# Shaping a minibinder against a TraR/DksA regulator

The target, a TraR/DksA family transcriptional regulator from Nitratidesulfovibrio: MREETIAVVRRRLKQEIRDLREALDRWRGLQGVEDASDPERMPDVEGMTYRSWKQRTETRLQVLRATLERLDDEDFGYCDDCGNEIPAARLLAVPTTTRCVHCMSAREERGAQARPMVF

The starting binder, 91 residues long: SEEEKEEEKKLKKKLLKYLKELDKIVQKLPESGFNSDLLMFKIKNLPAKEAKEAFIQFVKDLIAYDPERMKKKREKNPEFAEAVKFVEENQ

The two are predicted to dock like this:
Amino acid sequence: MREETIAVVRRRLKQEIRDLREALDRWRGLQGVEDASDPERMPDVEGMTYRSWKQRTETRLQVLRATLERLDDEDFGYCDDCGNEIPAARLLAVPTTTRCVHCMSAREERGAQARPMVF
Amino acid sequence: SEEEKEEEKKLKKKLLKYLKELDKIVQKLPESGFNSDLLMFKIKNLPAKEAKEAFIQFVKDLIAYDPERMKKKREKNPEFAEAVKFVEENQ
């Protein structure tokens, strides 16, 4: 059963990666085909530009690929805090999740102050 | 037909309205990894049937991620409740 869940998660991750790459290519193609004068000038859509959308999409792709690498780890699908198995429905919904809903809720209650990002 | 194209336009406008509210919810889910960018792209650029299917899946995934929080959101947020009802009626 856990192996079947991982197979479905892998399929979903690969599909999302394909969808995001296709979306990037489609935006790039539309820019190059319809208006060669300034392909980087896009109508503003709700305060979003092509460059901003592209950057977020490329970041998402990195996270998805890293998650694919984690799928073969024996501890994938187990909560980092309590060690309990994360429900399949939660993993399928957000494959990048590392905590069960209870531990995530407890962390939100304890983490009142944001910490600076560490590189 | 023109009537079908008008219905598709109305559907996409409704989905985008729901997505604005979903995005507010997603922004408040720390460390979730949810984002609405791919869904936004799909609604704007794909046929209405595929946009609807992607929207339905997104809402189902959001609920599955934290069912009790989404139950409370449904009780307190009429726009989110309408989105969930739309999903229930179109599965």
């Amino acid at each position: 059963m856990r192996e079947e869940t991982i197979a479905v998660v892998r399929r979903r991750l690969k599909q999302e990666i394909r969808d995001l790459r296709e979306a990037l290519d489609r935006w790039r193609g539309l820019q190059g085909v319809e208006d060669a004068s300034d392909p980087e000038r896009m109508p503003d859509v709700e305060g979003m530009t092509y460059r901003s959308w592209k950057q977020r999409t490329e970041t998402r792709l990195q996270v998805l690929r890293a998650t694919l690498e984690r799928l073969d780890d024996e501890d994938f699908g187990y909560c980092d805090d309590c060690g309990n198995e994360i429900p399949a429905a939660r993993l399928l919904a957000v494959p990048t999740t590392t905590r069960c809903v209870h531990c995530m809720s407890a962390r939100e209650e304890r983490g009142a102050q944001a910490r600076p990002m560490v590189f | 037909s023109e009537e079908e194209k008008e219905e598709e336009k109305k559907l996409k406008k409704k989905l985008l309205k729901y997505l604005k509210e979903l995005d507010k919810i997603v922004q408040k889910l720390p460390e979730s990894g949810f984002n609405s960018d791919l869904l936004m792209f799909k609604i704007k650029n794909l046929p209405a049937k595929e946009a609807k299917e992607a929207f339905i899946q997104f809402v189902k995934d959001l609920i599955a991620y934290d069912p009790e929080r989404m139950k409370k959101k449904r009780e307190k947020n009429p726009e989110f409740a309408e989105a969930v009802k739309f999903v229930e009626e179109n599965q």

The target site is mostly helical. It offers hydrophobic surfaces around L20, A23 and W27 and around A89, A93 and V94, interspersed with charged residues such as R12, D19, R56 and E108.

Each step applies one or more swaps to the best binder so far, the running best. All structures and effects on binding are computed, not measured.

## L to Y at position 19

How is binding expected to compare with the start? It likely improves, making this the running best. Neither side chain holds a steady target contact from this spot in the binder's first helix, so contacts do not explain the gain.

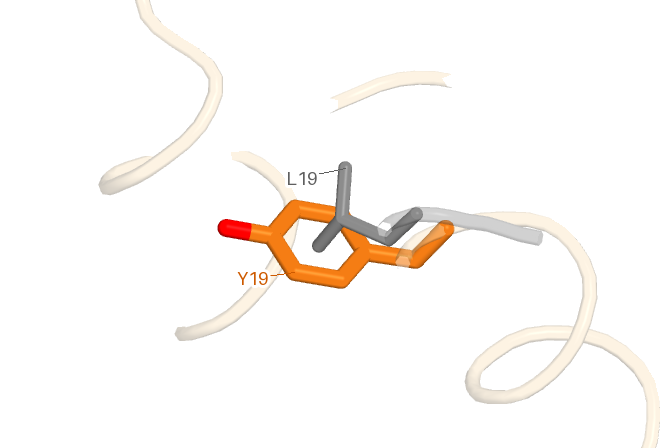
L to Y at position 19, old side chain gray and new orange, with no target residue (otherwise blue) close enough to draw. Each close-up shows one of several predicted models, with close polar atoms joined by dashes; the discussion ignores those that don't recur across predictions.

## D to R at position 61

Does this swap strengthen, weaken or preserve binding? It weakens it greatly, by this estimate, and is dropped. Binder D61 forms a salt bridge with target R12. Arginine still touches target A93 and hydrogen-bonds to its backbone, but loses the bridge, and the two positive charges probably repel.

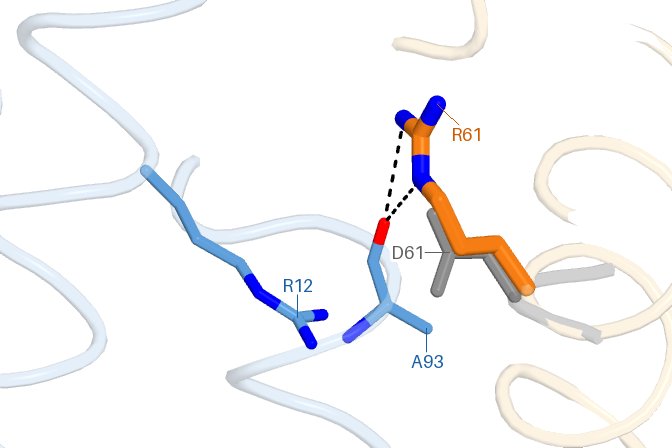
D to R at position 61, with target R12 and A93.

## D to R at position 66

Is predicted binding lower or higher after this swap? Much lower, so aspartate stays. In a binder loop, D66 rests against target V101. The variant cannot be placed reliably, leaving the cause uncertain.

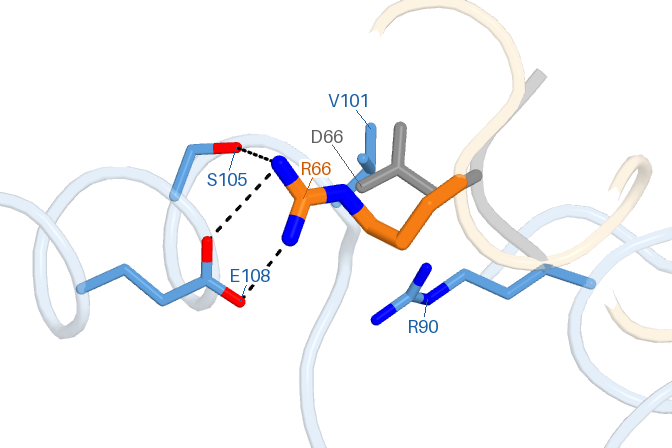
D to R at position 66, with target R90, V101, S105 and E108.

## F to I at position 34

What does this swap do to modelled binding strength? Very little, and phenylalanine stays. Both side chains lie against target V94, suggesting that this hydrophobic contact needs no aromatic ring.

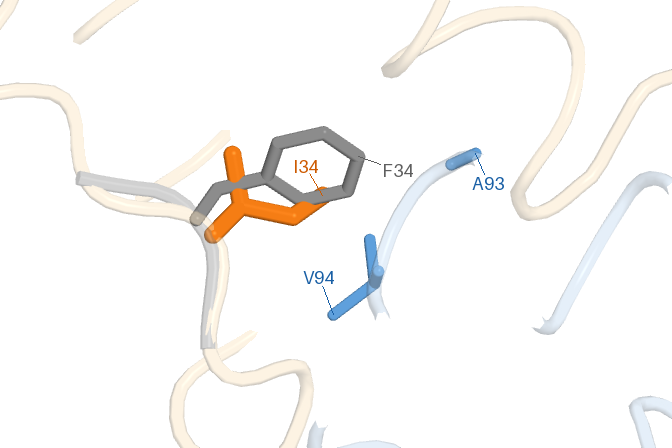
F to I at position 34, with target A93 and V94.

## L to M at position 29, E to D at 31, E to K at 53

Do these swaps leave binding unchanged? No, predicted binding goes up, and all three carry forward. Binder position 29 still grazes target E108, 31 still meets target M104, and 53 has no lasting contact, so the interface offers no clear explanation.

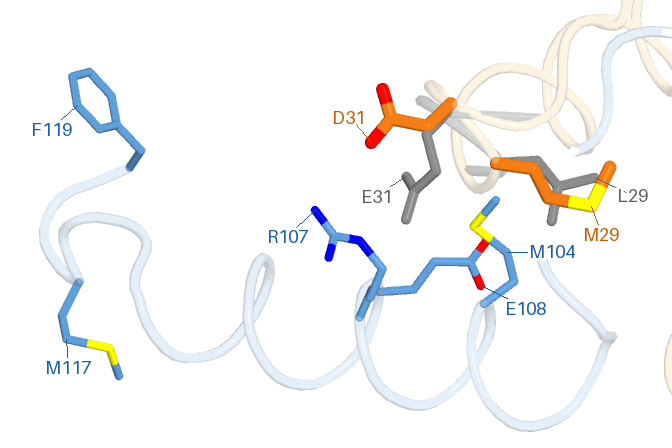
E to D at position 31 and L to M at 29, with target M104 and E108.

## D to E at position 31, N to H at 45, Y to L at 65

Do these swaps weaken or strengthen the predicted grip? They weaken it sharply and are discarded. Binder L65 still touches target R90 and V94 but loses one of tyrosine's hydrogen bonds to R90. That loss may outweigh new contacts, including binder E31's salt bridge to target R99, though no swap is tested alone. Binder H45 keeps the backbone hydrogen bond to target R26.

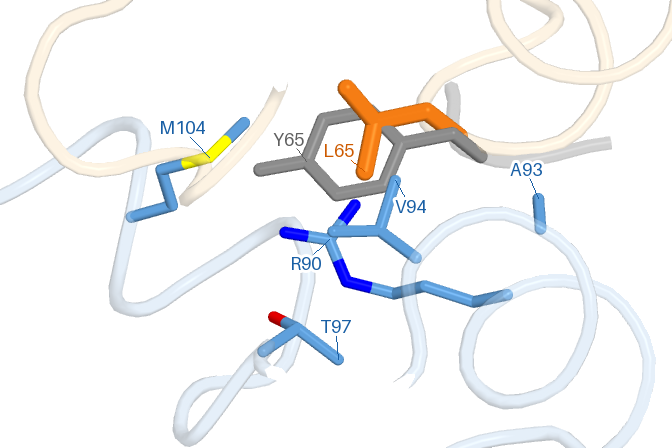
Y to L at position 65, with target R90 and V94.

## K to E at position 9, V to I at 26

How is binding expected to compare with the running best? It is likely comparable, and neither swap is kept. Both positions, in the binder's first helix, lack steady target contacts before and after.

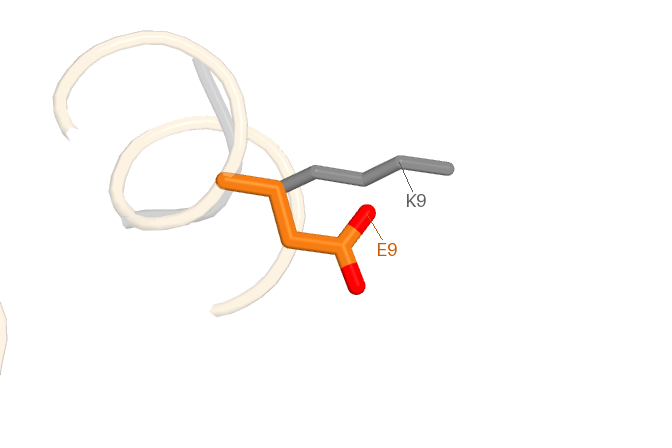
K to E at position 9, with no target residue close enough to draw.

## D to K at position 23, N to F at 45

Does this pair strengthen, weaken or preserve binding? It strengthens it, by this estimate, giving a new running best. In the binder's second helix, F45 keeps the backbone bond to target R26 and adds packing against target L30 and V45. Covering those hydrophobic side chains plausibly helps, although binder K23, now brushing target E46, may contribute.

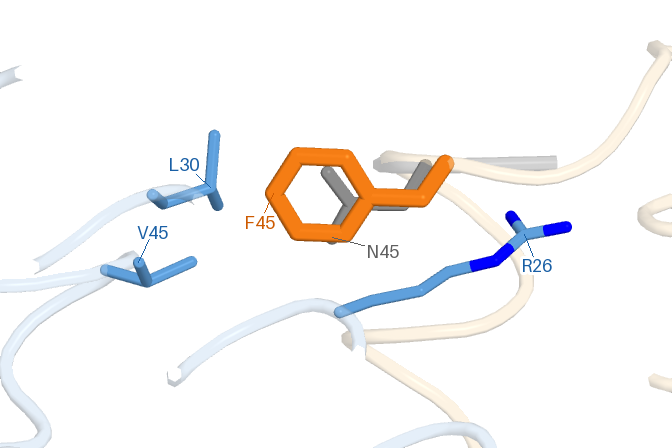
N to F at position 45, with target R26, L30 and V45.

## L to H at position 16, D to W at 31, F to Y at 34

Is computed binding lower or higher afterward? Far lower, so the running best stands. Binder H16 adds a hydrogen bond to target E46, but the pose shifts. Binder W31 takes over target V94, Y34 moves to target R60, and G33 loses its backbone bond to that arginine. The added bulk may unseat the loop.

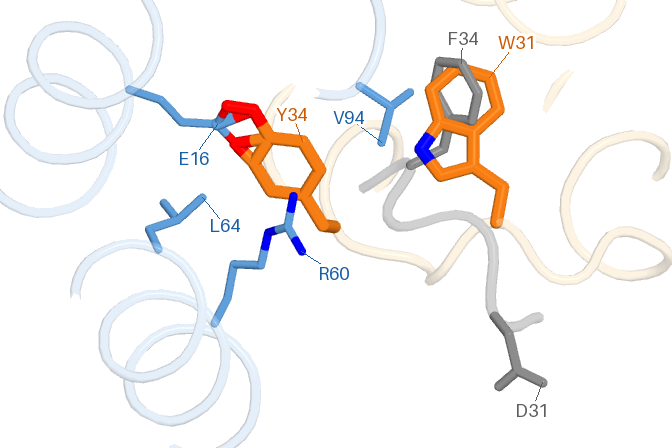
F to Y at position 34 and D to W at 31, with target R60 and V94, the old binder overlaid on the new pose.

## Q to Y at position 27

How does this swap affect predicted binding strength? It is essentially unaffected, and glutamine stays. Neither residue engages the target steadily from the binder's first helix.

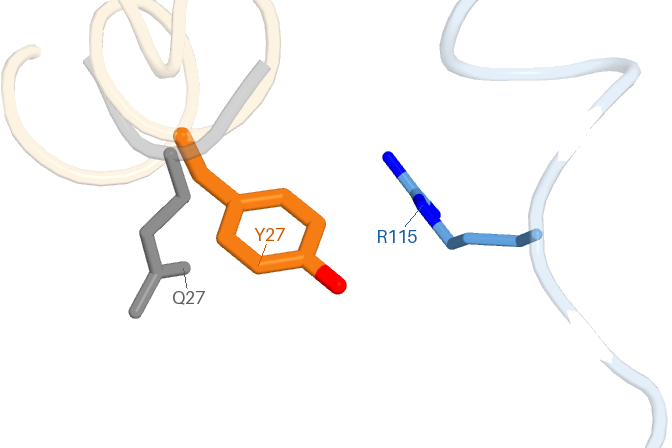
Q to Y at position 27, with target R115.

## K to E at position 44, F to A at 45

Does this pair leave binding unchanged? No, modelled binding drops steeply, and the pair is set aside. Reversing binder K44's charge breaks its salt bridge with target E46, while alanine no longer reaches target L30 and V45. Either loss could matter.

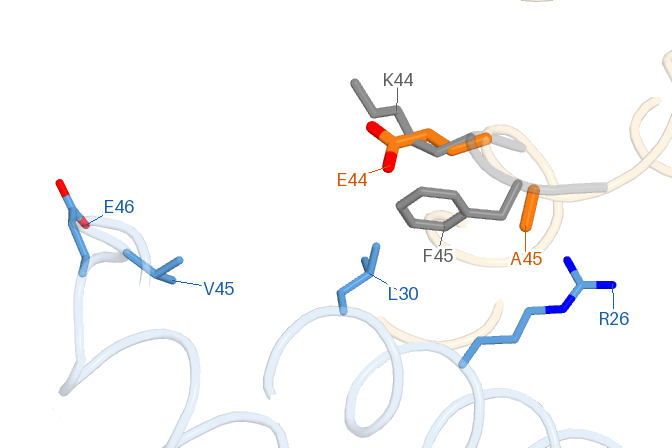
F to A at position 45 and K to E at 44, with target L30, V45 and E46.

## L to K at position 16, F to T at 41, K to R at 42

Does the predicted grip loosen or tighten? It loosens greatly, and nothing is kept. Binder position 16 lets go of target E46, and 41 trades packing against target A23 and W27 for a hydrogen bond to W53. Binder R42 preserves the salt bridge to target D19, but the pose shifts. Lost packing is a plausible cause.

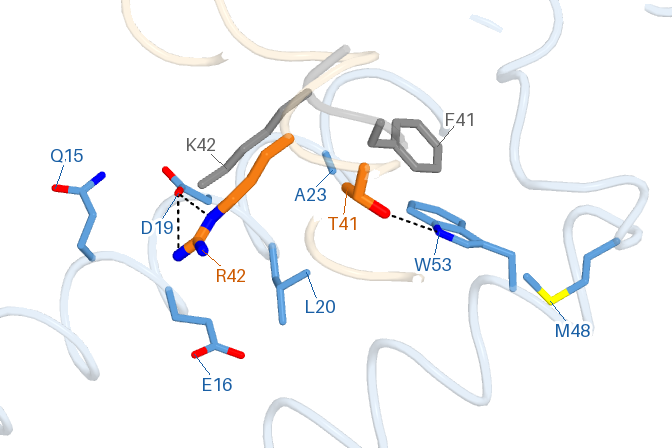
F to T at position 41 and K to R at 42, with target D19, A23 and W53.

## Q to A at position 27, N to I at 35

What is expected of binding relative to the running best? It is likely much impaired, so both swaps are dropped. Binder position 27 remains unengaged. Loop residue N35 only skims target E16, L20 and R60, whereas isoleucine presses against R60. This may explain why the binder shifts and its G33 loses the backbone bond there.

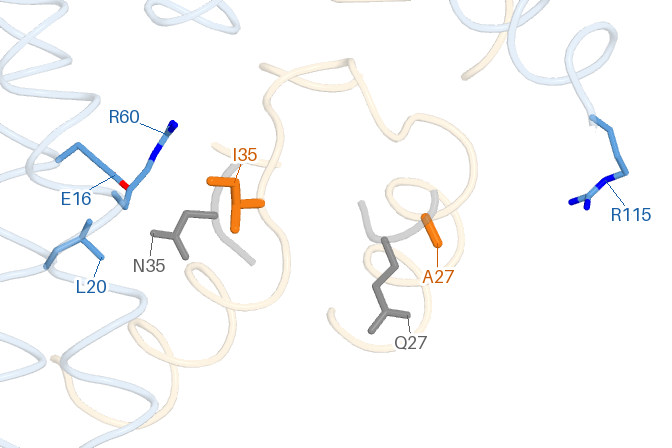
N to I at position 35 and Q to A at 27, with target E16, L20, R60 and R115.

## M to Y at position 29, L to Y at 38

Do these swaps strengthen, weaken or preserve binding? They weaken it severely, by this estimate, and are discarded. Binder M29 only grazes target E108, while L38 nestles against target D19 and L20. Tyrosine may be too large at 38, but without a dependable pose that remains a guess.

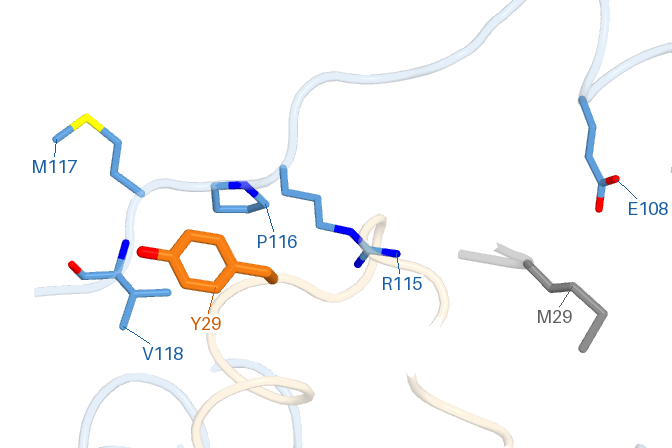
M to Y at position 29, overlaid on the earlier pose, with target E108, R115 and M117.

## Q to S at position 27, F to W at 34, Q to E at 57

Is predicted binding lower or higher with these swaps? Lower, so the running best holds. Binder W34 still meets target V94, and position 27 stays unengaged. Binder position 57 loses a faint touch with target R12, and binder D66 leaves target V101. These changes single out no cause.

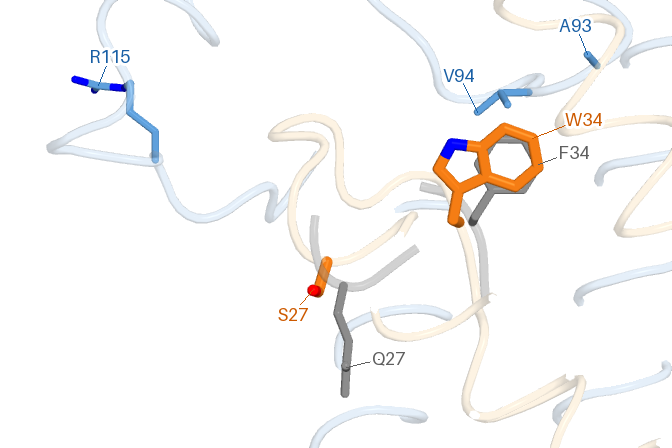
F to W at position 34 and Q to S at 27, with target A93, V94 and R115.

## R to P at position 69

What does this swap do to computed binding strength? It decreases it, so arginine stays. The salt bridge to target E108 disappears, as does binder D66's contact with target V101. Proline may also distort the binder's fourth helix.

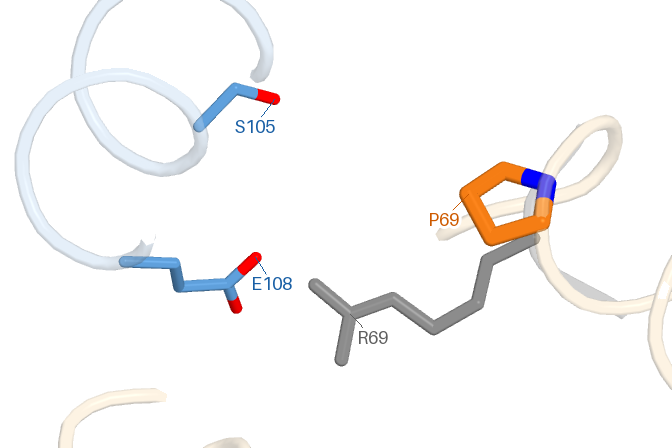
R to P at position 69, with target S105 and E108.

## What this target wants from a binder

The best design overall: SEEEKEEEKKLKKKLLKYYKELKKIVQKMPDSGFNSDLLMFKIKFLPAKEAKKAFIQFVKDLIAYDPERMKKKREKNPEFAEAVKFVEENQ

It carries Y19, K23, M29, D31, F45 and K53, and is predicted to bind far better than the start, with a confidently modelled interface.

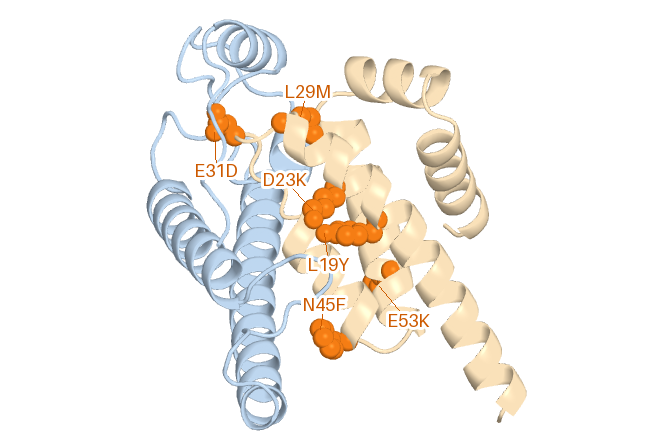
The final complex, target pale blue and binder pale orange, with side chains changed from the start as orange spheres.

The predictions favor a hydrophobic face on the binder's second helix: L38 against target L20, F41 against target A23 and W27, and F45 against target L30 and V45. Target V94 accepts phenylalanine or isoleucine at binder position 34 and also meets binder Y65, which hydrogen-bonds to target R90.

Complementary charges complete the interface. Binder D37, K42, K44, D61 and R69 pair with target R56, D19, E46, R12 and E108, respectively, with single swaps supporting D61 and R69 most directly.

The predictions disfavor arginine at binder position 61 or 66 and proline at 69. More tentatively, since those swaps come in groups, they argue against shrinking F41, F45 or Y65, enlarging L38, reversing K44's charge, or crowding the loop around G33.